The binder, a nanobody, covered a stretch of β-sheet and the neighboring helix on the bacterial sulfurtransferase TusA. This surface offered an exposed strand edge and hydrophobic side chains bordered by charged residues, many of them lysines.

Target sequence: MQNNPEKNEIMYDDTLDCTGLYCPVPIFETRKKIDDMESGKILKLIADDPASEEDIGAWSKTTGNKLLKIEKDRDRFIFYIRKS

Starting nanobody: QVQLVESGGGMVQPGGSLRLSCAASGFTIRSYLMSWVRRAPGKGPEWVSYIEPLGDDTDYADSVKGRFTISRDNAKNTLYLQMNSLKPEDTALYYCARESLTAKPGSYDIWGQGTQVTVSS

The two are predicted to dock like this:
């Protein structure tokens, strides 16, 4: 059995729902949440601002927090970010 | 059905170059942190490089920095590793891997079969 992603179903340690929020609010909320988390922990961030994909990508690059995965669901993004 | 298939390995002289490819199916590589990992004879796995989702944010092990370049072609759903200035120490079975969504860094949930790179005179 080579690929069984369901065995890794615990994929995040906290969530932040920024749906209905627009730039720059999702970035501010993400920074605040990550700052309260322990190193190595994973945040599931949900956003629907079209700018979020670019904004979160740039934020993760400049802060050193690792963007592990992005899911796209019509007009929503789900980001999985590991605090460095 | 998720799958990674590496190719492009071979024998090359010291100072030579190779480009490895990793074709992904069943998922979109742009959406995941993807890595190259190698296993030299008699050694455990050694992380080589990663590329983050979306952007071109990349990093490399010190032993390959400046010589290896990770990249991807999202239209072909394919990950690459350009290896220049190859040394005998680079001889290994090279795997591409998808980072697992766990708190444990360097955990991978999908691996390819690997492609052999042999650097010798």
């Amino acid at each position: 059995m080579q690929n069984n992603p369901e065995k890794n179903e615990i994929m995040y340690d906290d969530t932040l729902d920024c749906t209905g929020l627009y730039c720059p609010v999702p970035i501010f909320e993400t920074r605040k949440k990550i700052d309260d988390m322990e190193s190595g922990k994973i945040l599931k961030l949900i956003a629907d601002d079209p700018a979020s994909e670019e904004d979160i990508g740039a934020w993760s690059k400049t802060t050193g927090n690792k963007l592990l995965k992005i899911e796209k669901d019509r007009d929503r993004f789900i980001f999985y970010i590991r605090k460095s | 059905q998720v799958q990674l298939v590496e190719s492009g390995g071979g024998m090359v002289q010291p100072g030579g170059s190779l480009r490895l490819s990793c074709a992904a199916s069943g998922f979109t590589i742009r959406s995941y942190l993807m890595s190259w990992v190698r296993r030299a004879p008699g050694k455990g796995p050694e992380w080589v490089s990663y590329i983050e989702p979306l952007g071109d944010d990349t990093d490399y092990a010190d032993s390959v920095k400046g010589r290896f370049t990770i990249s991807r072609d999202n239209a072909k759903n394919t990950l690459y590793l350009q290896m220049n200035s190859l040394k005998p120490e680079d001889t290994a079975l090279y795997y591409c891997a998808r980072e697992s969504l766990t708190a444990k860094p360097g955990s991978y949930d999908i691996w390819g079969q690997g492609t052999q790179v042999t650097v010798s005179s």

All structures and binding changes were computed predictions, with nothing measured at the bench. Numbering runs sequentially along each chain and follows no antibody scheme.

In the starting model, binder Ser31 and Leu33 in CDR1 made backbone hydrogen bonds with target Ile70 and Leu68. CDR2 lay between that strand and the helix, while CDR3 reached across the sheet to target Tyr80 and Arg82.

## Candidate 1

The mutation p.Leu101Trp enlarged a CDR3 side chain that had rested against target Met11, Leu68, Lys69 and Tyr80. Its predicted annotation was affinity-reducing, and the starting design remained the current lead. The variant could not be placed reliably on the target. The indole was probably too bulky for the space leucine had occupied.

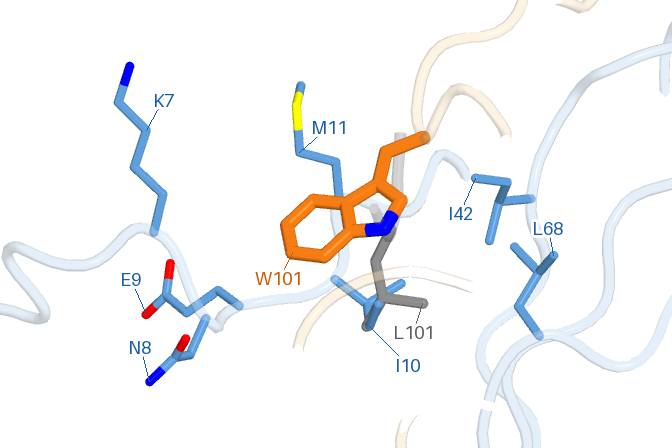
Close-up of p.Leu101Trp, with the old side chain in gray, the new one in orange, and target residues including Ile10, Met11, Ile42 and Leu68 in blue. Throughout, dashed lines are the polar contacts of just the one model drawn; the description keeps to bonds found in a majority of the models.

## Candidate 2

This candidate combined p.Ser31Asn, p.Leu101Val and p.Ala103Glu. Binder Ser31 had bonded to the backbone of target Ile70, binder Leu101 had occupied the patch around target Tyr80, and binder Ala103 had only grazed target Asp13, Gly40, Ile42 and Arg82. According to the prediction, the variant bound better than the current lead, and all three mutations were kept.

Binder Asn31 retained the backbone bond and also packed against target Ile70. Binder Val101 contacted target Ile10, Ile42, Leu68, Lys69 and Tyr80, and formed a backbone hydrogen bond with target Met11. Binder Glu103 lay against target Gly40 and made a salt bridge with target Lys41, despite the like charge of target Asp13 nearby. A smaller hydrophobic residue and a new ion pair may have seated CDR3 more closely, but no mutation could be credited alone.

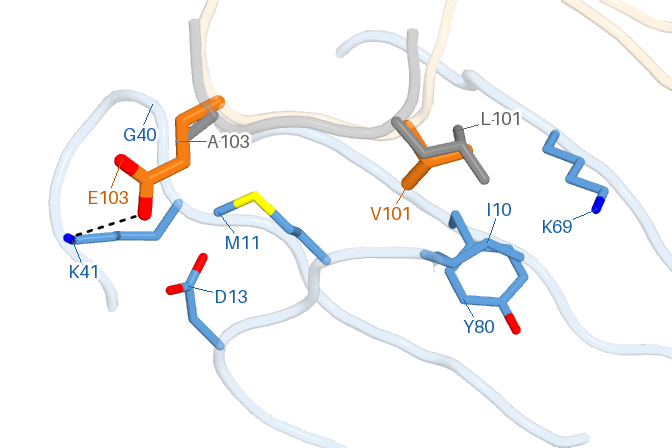
The mutations p.Leu101Val and p.Ala103Glu with target Ile10, Met11, Asp13, Lys41 and Tyr80.

## Candidate 3

Here p.Leu33Pro was paired with p.Ile110Asn. Binder Leu33 had held target Leu68 through packing and a backbone hydrogen bond, and binder Ile110 had touched target Asn3. The modeling suggested that the pair greatly loosened binding, so the current lead stood. No dependable pose emerged. Proline lacks an amide hydrogen and restricts the backbone, so it plausibly disrupted the strand pairing, although the other mutation may have contributed.

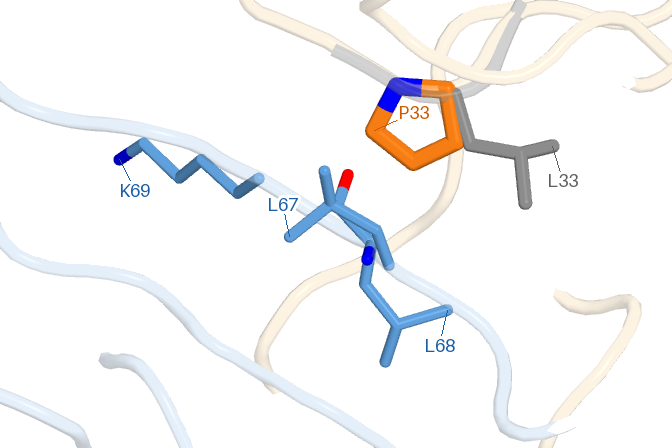
The p.Leu33Pro variant laid onto the earlier design's pose, beside target Leu67, Leu68 and Lys69.

## Candidate 4

The mutations p.Tyr32Thr and p.Tyr50Asp replaced tyrosines that had packed against and hydrogen-bonded to target Lys69 and Lys66, respectively. The computed annotation was roughly affinity-neutral, and neither was kept. Binder Thr32 still touched target Lys69 but lacked the hydrogen bond, while binder Asp50 formed a salt bridge with target Lys66. The ion pair may have offset the loss of the tyrosine contacts.

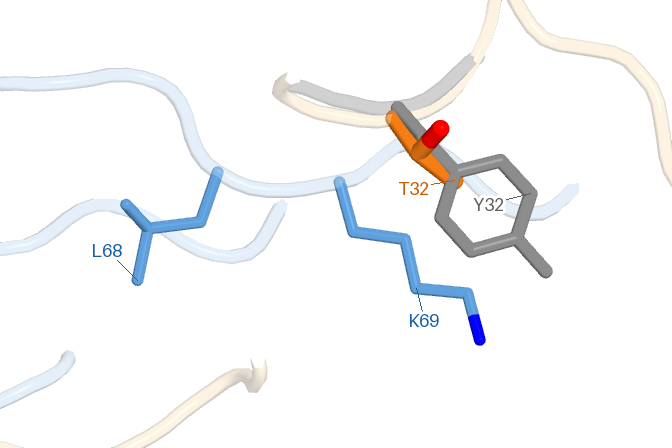
The mutation p.Tyr32Thr beside target Leu68 and Lys69.

## Candidate 5

In CDR2, p.Glu52Ala removed a glutamate that had leaned on target Lys66 and hydrogen-bonded to the backbone of target Leu67. The variant was predicted to bind better and became the current lead. Binder Ala52 only brushed target Leu67, so new contacts did not explain the gain. Fitting a long, charged side chain against the strand, away from water, may have cost more than its interactions returned.

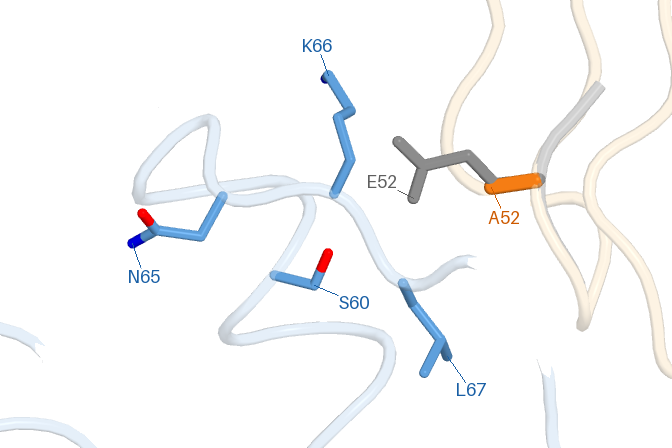
The mutation p.Glu52Ala with target Ser60, Asn65, Lys66 and Leu67.

## Candidate 6

This candidate carried p.Tyr32Asp, p.Pro53Ile and p.Glu99Tyr. Binder Tyr32 had engaged target Lys69, binder Pro53 had sat on target Leu67 and Ile70, and binder Glu99 had formed a salt bridge with target Arg82. The model suggested much looser binding than for the current lead, and the set was dropped. The binder's placement was too uncertain to read contacts. Losing the aromatic ring, the rigid proline or the ion pair could each have been responsible.

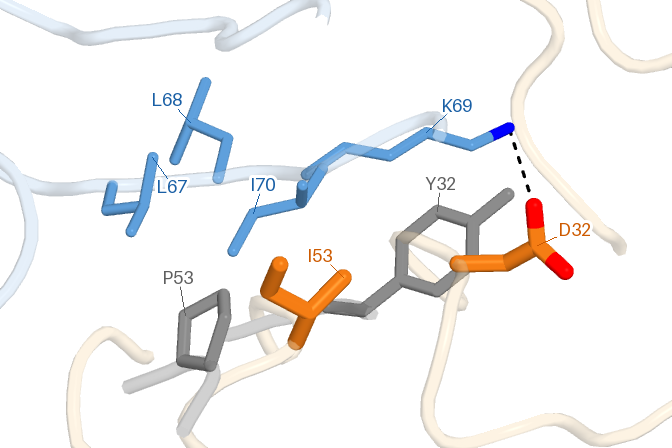
The mutations p.Pro53Ile and p.Tyr32Asp with target Leu67, Leu68, Lys69 and Ile70.

## Candidate 7

The mutations p.Asn31Tyr and p.Asp57Gln came together. Binder Asn31 had paired with target Ile70, while binder Asp57 had touched target Lys61 and formed a salt bridge with target Lys66. The predicted annotation was affinity-reducing, leaving the current lead unchanged.

Binder Tyr31 preserved the contacts with target Ile70, but binder Gln57 only skimmed the surface. Target Lys66 lost its hydrogen bond to binder Tyr50 and paired with binder Glu99 instead. This rearrangement pointed to the missing charge at binder position 57, without isolating it.

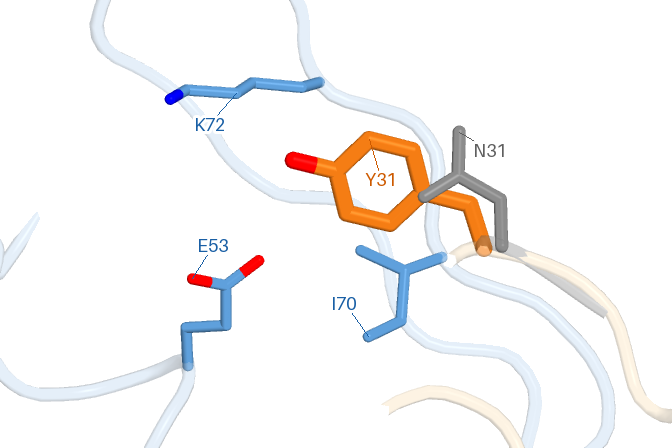
The mutation p.Asn31Tyr with target Glu53, Ile70 and Lys72.

## Candidate 8

Here p.Tyr50Asp was combined with p.Pro53Trp. Binder Tyr50 had hydrogen-bonded to target Lys66, and binder Pro53 had rested on target Leu67 and Ile70. According to the prediction, the variant bound far worse than the current lead, and it was set aside. It had no trustworthy binding pose. Because binder Asp50 had been tolerated in candidate 4, the large tryptophan in place of a compact proline was the likelier cause.

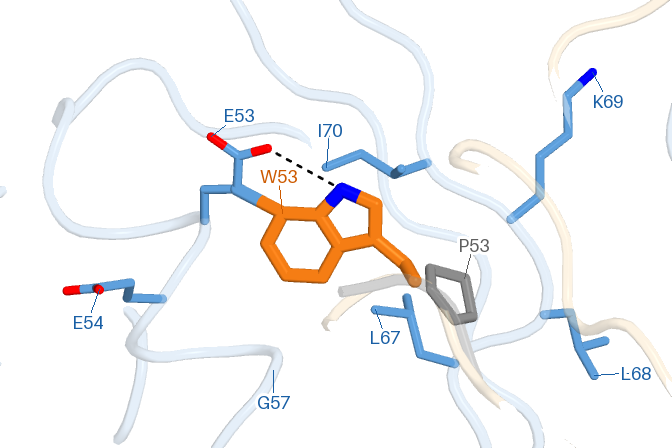
The mutation p.Pro53Trp with target Glu53, Gly57, Leu67 and Ile70.

## Candidate 9

The mutations p.Ile29Val and p.Ser100Ala each trimmed a side chain. Binder Ile29 had made no consistent target contact, and binder Ser100 had scarcely reached target Leu68. The modeled complex suggested that the pair tightened binding, and it became the current lead. Binder Val29 and Ala100 were no more engaged than their predecessors, so the contacts offered no explanation. An indirect effect on loop shape was possible.

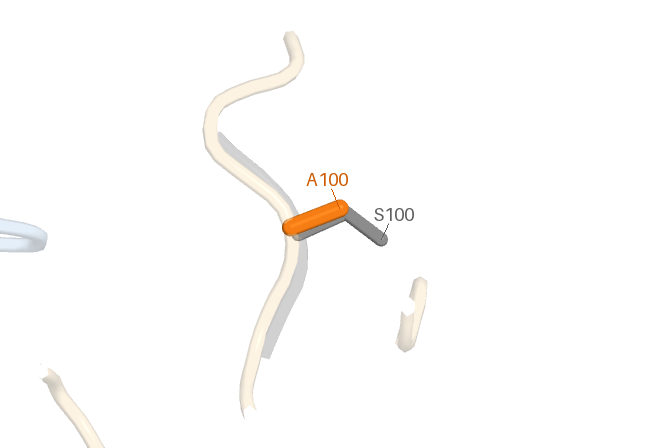
The mutation p.Ser100Ala, with no target residue close enough to be drawn.

## Candidate 10

This candidate joined p.Tyr32Trp with p.Ser107Asp. Binder Tyr32 had packed against and hydrogen-bonded to target Lys69, whereas binder Ser107 had no lasting target contact. The computed annotation was affinity-enhancing, and both mutations entered the current lead.

Binder Trp32 lay against target Lys69 without the hydrogen bond, and binder Asp107 found no steady partner. The broader ring may have covered the lysine's aliphatic stem better, or the added negative charge may have suited this lysine-rich surface from a distance.

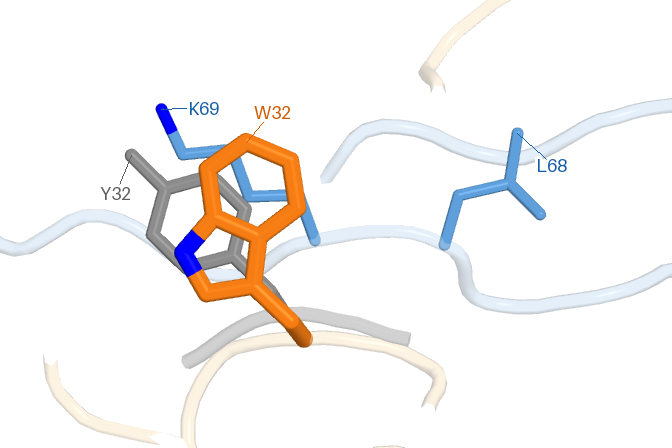
The mutation p.Tyr32Trp beside target Leu68 and Lys69.

## Candidate 11

The mutation p.Asp57Glu added a methylene to the acid that had contacted target Lys61 and paired with target Lys66. The prediction had this variant binding worse than the current lead, so aspartate stayed. Binder Glu57 kept both interactions, and binder Asn31 gained packing against target Ile70, leaving the decline unexplained by contacts. The longer, more flexible side chain may have paid more to hold the same salt bridge.

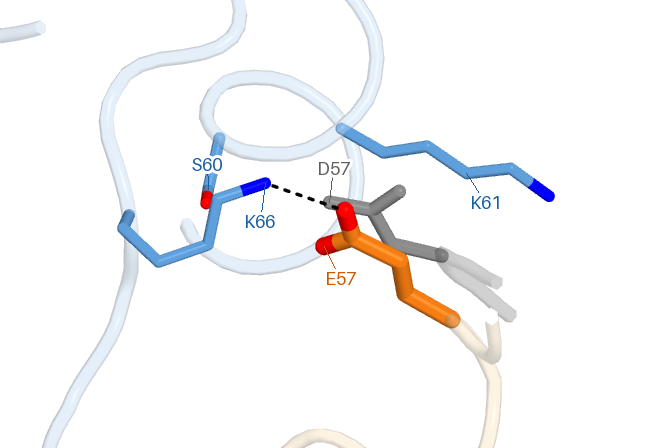
The mutation p.Asp57Glu with target Ser60, Lys61 and Lys66.

## Candidate 12

The mutations p.Asn31Ser and p.Trp32Tyr restored two starting residues in CDR1. Binder Asn31 had bonded to the backbone of target Ile70, and binder Trp32 had covered target Lys69. The modeled complex suggested that the reversion loosened binding, and the current lead was retained.

Binder Ser31 added a hydrogen bond to the backbone of target Ile70, and binder Tyr32 regained its bond to target Lys69. Extra hydrogen bonds were evidently not enough, perhaps because exposed ones compete with water. At least one of binder Asn31 and Trp32 appeared useful.

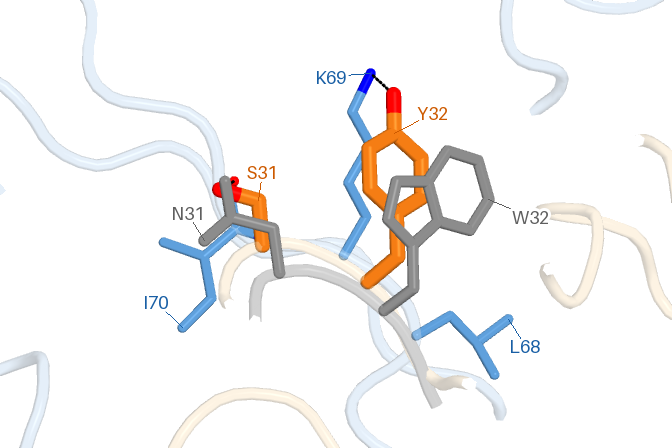
The mutations p.Asn31Ser and p.Trp32Tyr with target Leu68, Lys69 and Ile70.

## Candidate 13

The mutation p.Leu33Ile moved the branch point of a residue that had packed against target Leu68 and paired with its backbone. Its predicted annotation was affinity-reducing, and leucine was kept. Binder Ile33 preserved those interactions and also reached target Lys66, while binder Tyr50 lost its packing on that lysine. Gains elsewhere, including binder Glu103 against target Ile42, did not compensate. The β-branched side chain may have disturbed the fit around target Lys66.

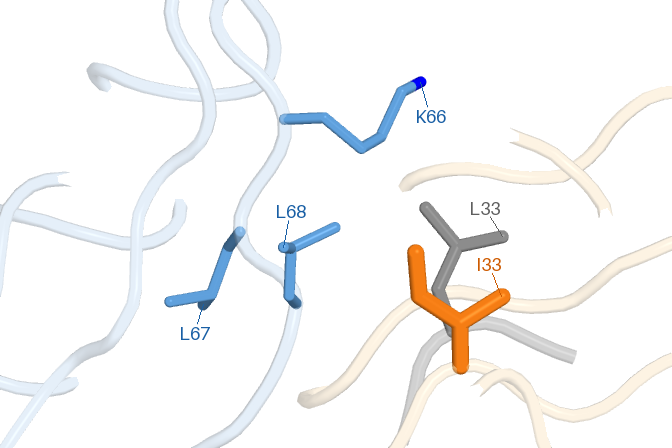
The mutation p.Leu33Ile beside target Lys66, Leu67 and Leu68.

## Candidate 14

Here p.Asp57Trp accompanied p.Pro105Ser. Binder Asp57 had engaged target Lys61 and Lys66, and binder Pro105 had leaned on target Arg82. According to the prediction, the variant bound worse than the current lead, and it was not carried forward.

Binder Trp57 lay on the helix at target Gly57, Ala58 and Lys61, giving up the salt bridge, and binder Ser105 hardly touched the target. Hydrogen bonds from binder Tyr50 to target Lys66 and from the backbone of binder Asp56 to target Lys61 also disappeared. The new packing probably could not repay these combined losses.

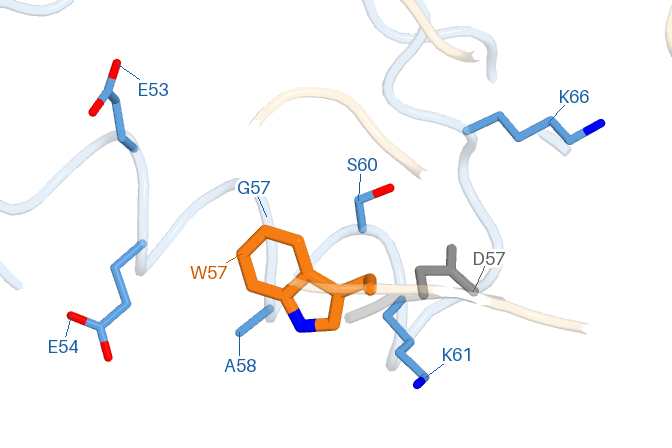
The mutation p.Asp57Trp with target Gly57, Ala58, Lys61 and Lys66.

## Candidate 15

The mutations p.Tyr50Gln and p.Ala52Met altered CDR2, where binder Tyr50 had held target Lys66 and binder Ala52 had grazed target Leu67. The modeled complex suggested looser binding, so the current lead remained.

Binder Gln50 kept a hydrogen bond to target Lys66 but not the packing, and binder Met52 pressed against target Lys66 and Leu67. CDR3 gained contacts with target Met11, but binder Asp57 lost its salt bridge and binder Asp56 its backbone bond to target Lys61. As candidate 5 had suggested, a long side chain at binder position 52 may have crowded the site, though the lost ring could also have mattered.

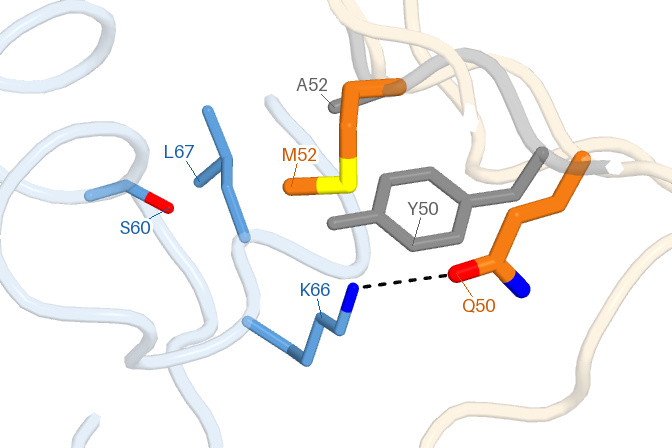
The mutations p.Ala52Met and p.Tyr50Gln with target Ser60, Lys66 and Leu67.

## Candidate 16

The mutations p.Pro53Trp and p.Pro105Asp replaced two prolines, the first resting on target Leu67 and Ile70 and the second on target Arg82. The computed annotation was strongly affinity-reducing, and both were discarded.

Binder Trp53 kept the proline's partners and hydrogen-bonded to the backbone of target Glu53, while binder Asp105 formed a salt bridge with target Arg82. However, binder Leu54 came off target Glu53 and Ile70, and binder Asp57 lost its ion pair with target Lys66. The indole probably displaced its CDR2 neighbors, consistent with candidate 8, although neither candidate tested it alone.

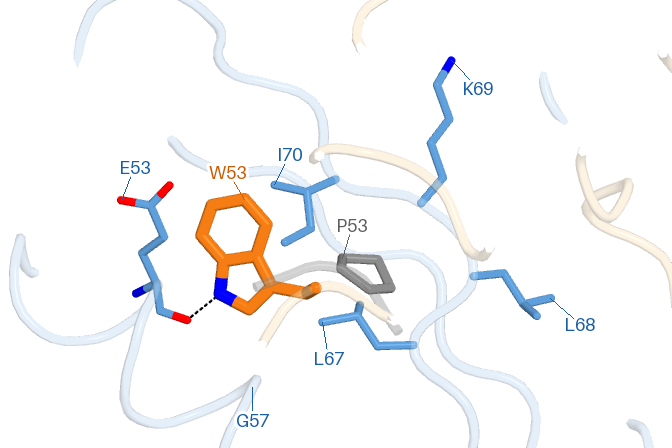
The mutation p.Pro53Trp among target Glu53, Gly57, Leu67 and Ile70.

## Candidate 17

This candidate carried p.Val101Asp and p.Pro105Tyr. Binder Val101 had nestled among target Ile10, Leu68, Lys69 and Tyr80, and binder Pro105 had touched target Arg82. The variant was predicted to bind far worse than the current lead and was not kept.

The pose shifted. Binder Asp101 only grazed target Arg82, binder Tyr105 found no stable contact, and binder Thr102 and Glu103 lost interactions, while CDR1 picked up target Asn8 and Ile10. Placing a carboxylate on a largely hydrophobic patch likely helped dislodge CDR3, and removing the proline may have added to the effect.

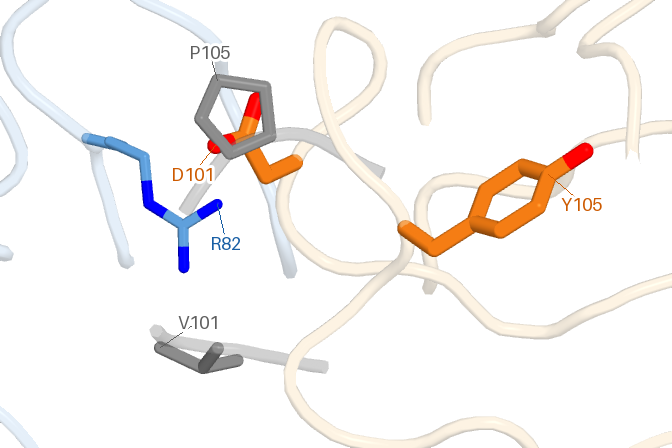
The mutations p.Val101Asp and p.Pro105Tyr with target Arg82, the old binder laid onto the new pose.

## Final design

Candidate 10 was the best overall, carrying p.Ile29Val, p.Ser31Asn, p.Tyr32Trp, p.Glu52Ala, p.Ser100Ala, p.Leu101Val, p.Ala103Glu and p.Ser107Asp. Its interface was modeled with confidence, and its predicted binding was far better than that of the starting nanobody.

Final sequence: QVQLVESGGGMVQPGGSLRLSCAASGFTVRNWLMSWVRRAPGKGPEWVSYIAPLGDDTDYADSVKGRFTISRDNAKNTLYLQMNSLKPEDTALYYCAREAVTEKPGDYDIWGQGTQVTVSS

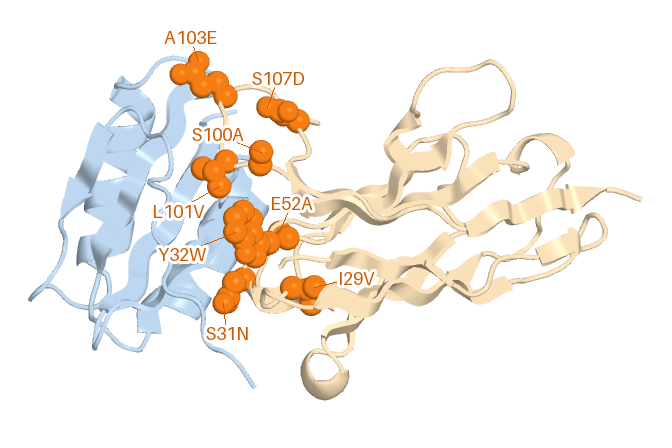
The whole final complex, with the target in pale blue, the binder in pale orange, and side chains that differ from the start as orange spheres.

## What TusA wanted from a binder

The predictions favored backbone pairing from binder positions 31 and 33 to target Ile70 and Leu68, with leucine at binder position 33 and the binder's Asn31 and Trp32 alongside. In CDR2 they favored a small residue at position 52, with binder Pro53 and Leu54 covering target Leu67 and Ile70. In CDR3, a compact hydrophobic residue such as Val101 suited the patch formed by target Ile10, Leu68 and Tyr80.

Around this core, the preferred model matched charges: binder Arg30 with target Glu53, binder Asp57 with target Lys66, binder Glu99 with target Arg82, and binder Glu103 with target Lys41. Binder Tyr50 and Pro105 added packing against target Lys66 and Arg82.

Among single binder mutations, the predictions disfavored tryptophan at 101, isoleucine at 33 and even glutamate for aspartate at 57. Combined mutations argued, less directly, against proline at 33, bulk at 52 or 53, a neutral residue at 57, an acid at 101 and replacing Pro105. Overall, the predictions favored side chains that fitted without disturbing their neighbors over those that merely added contacts.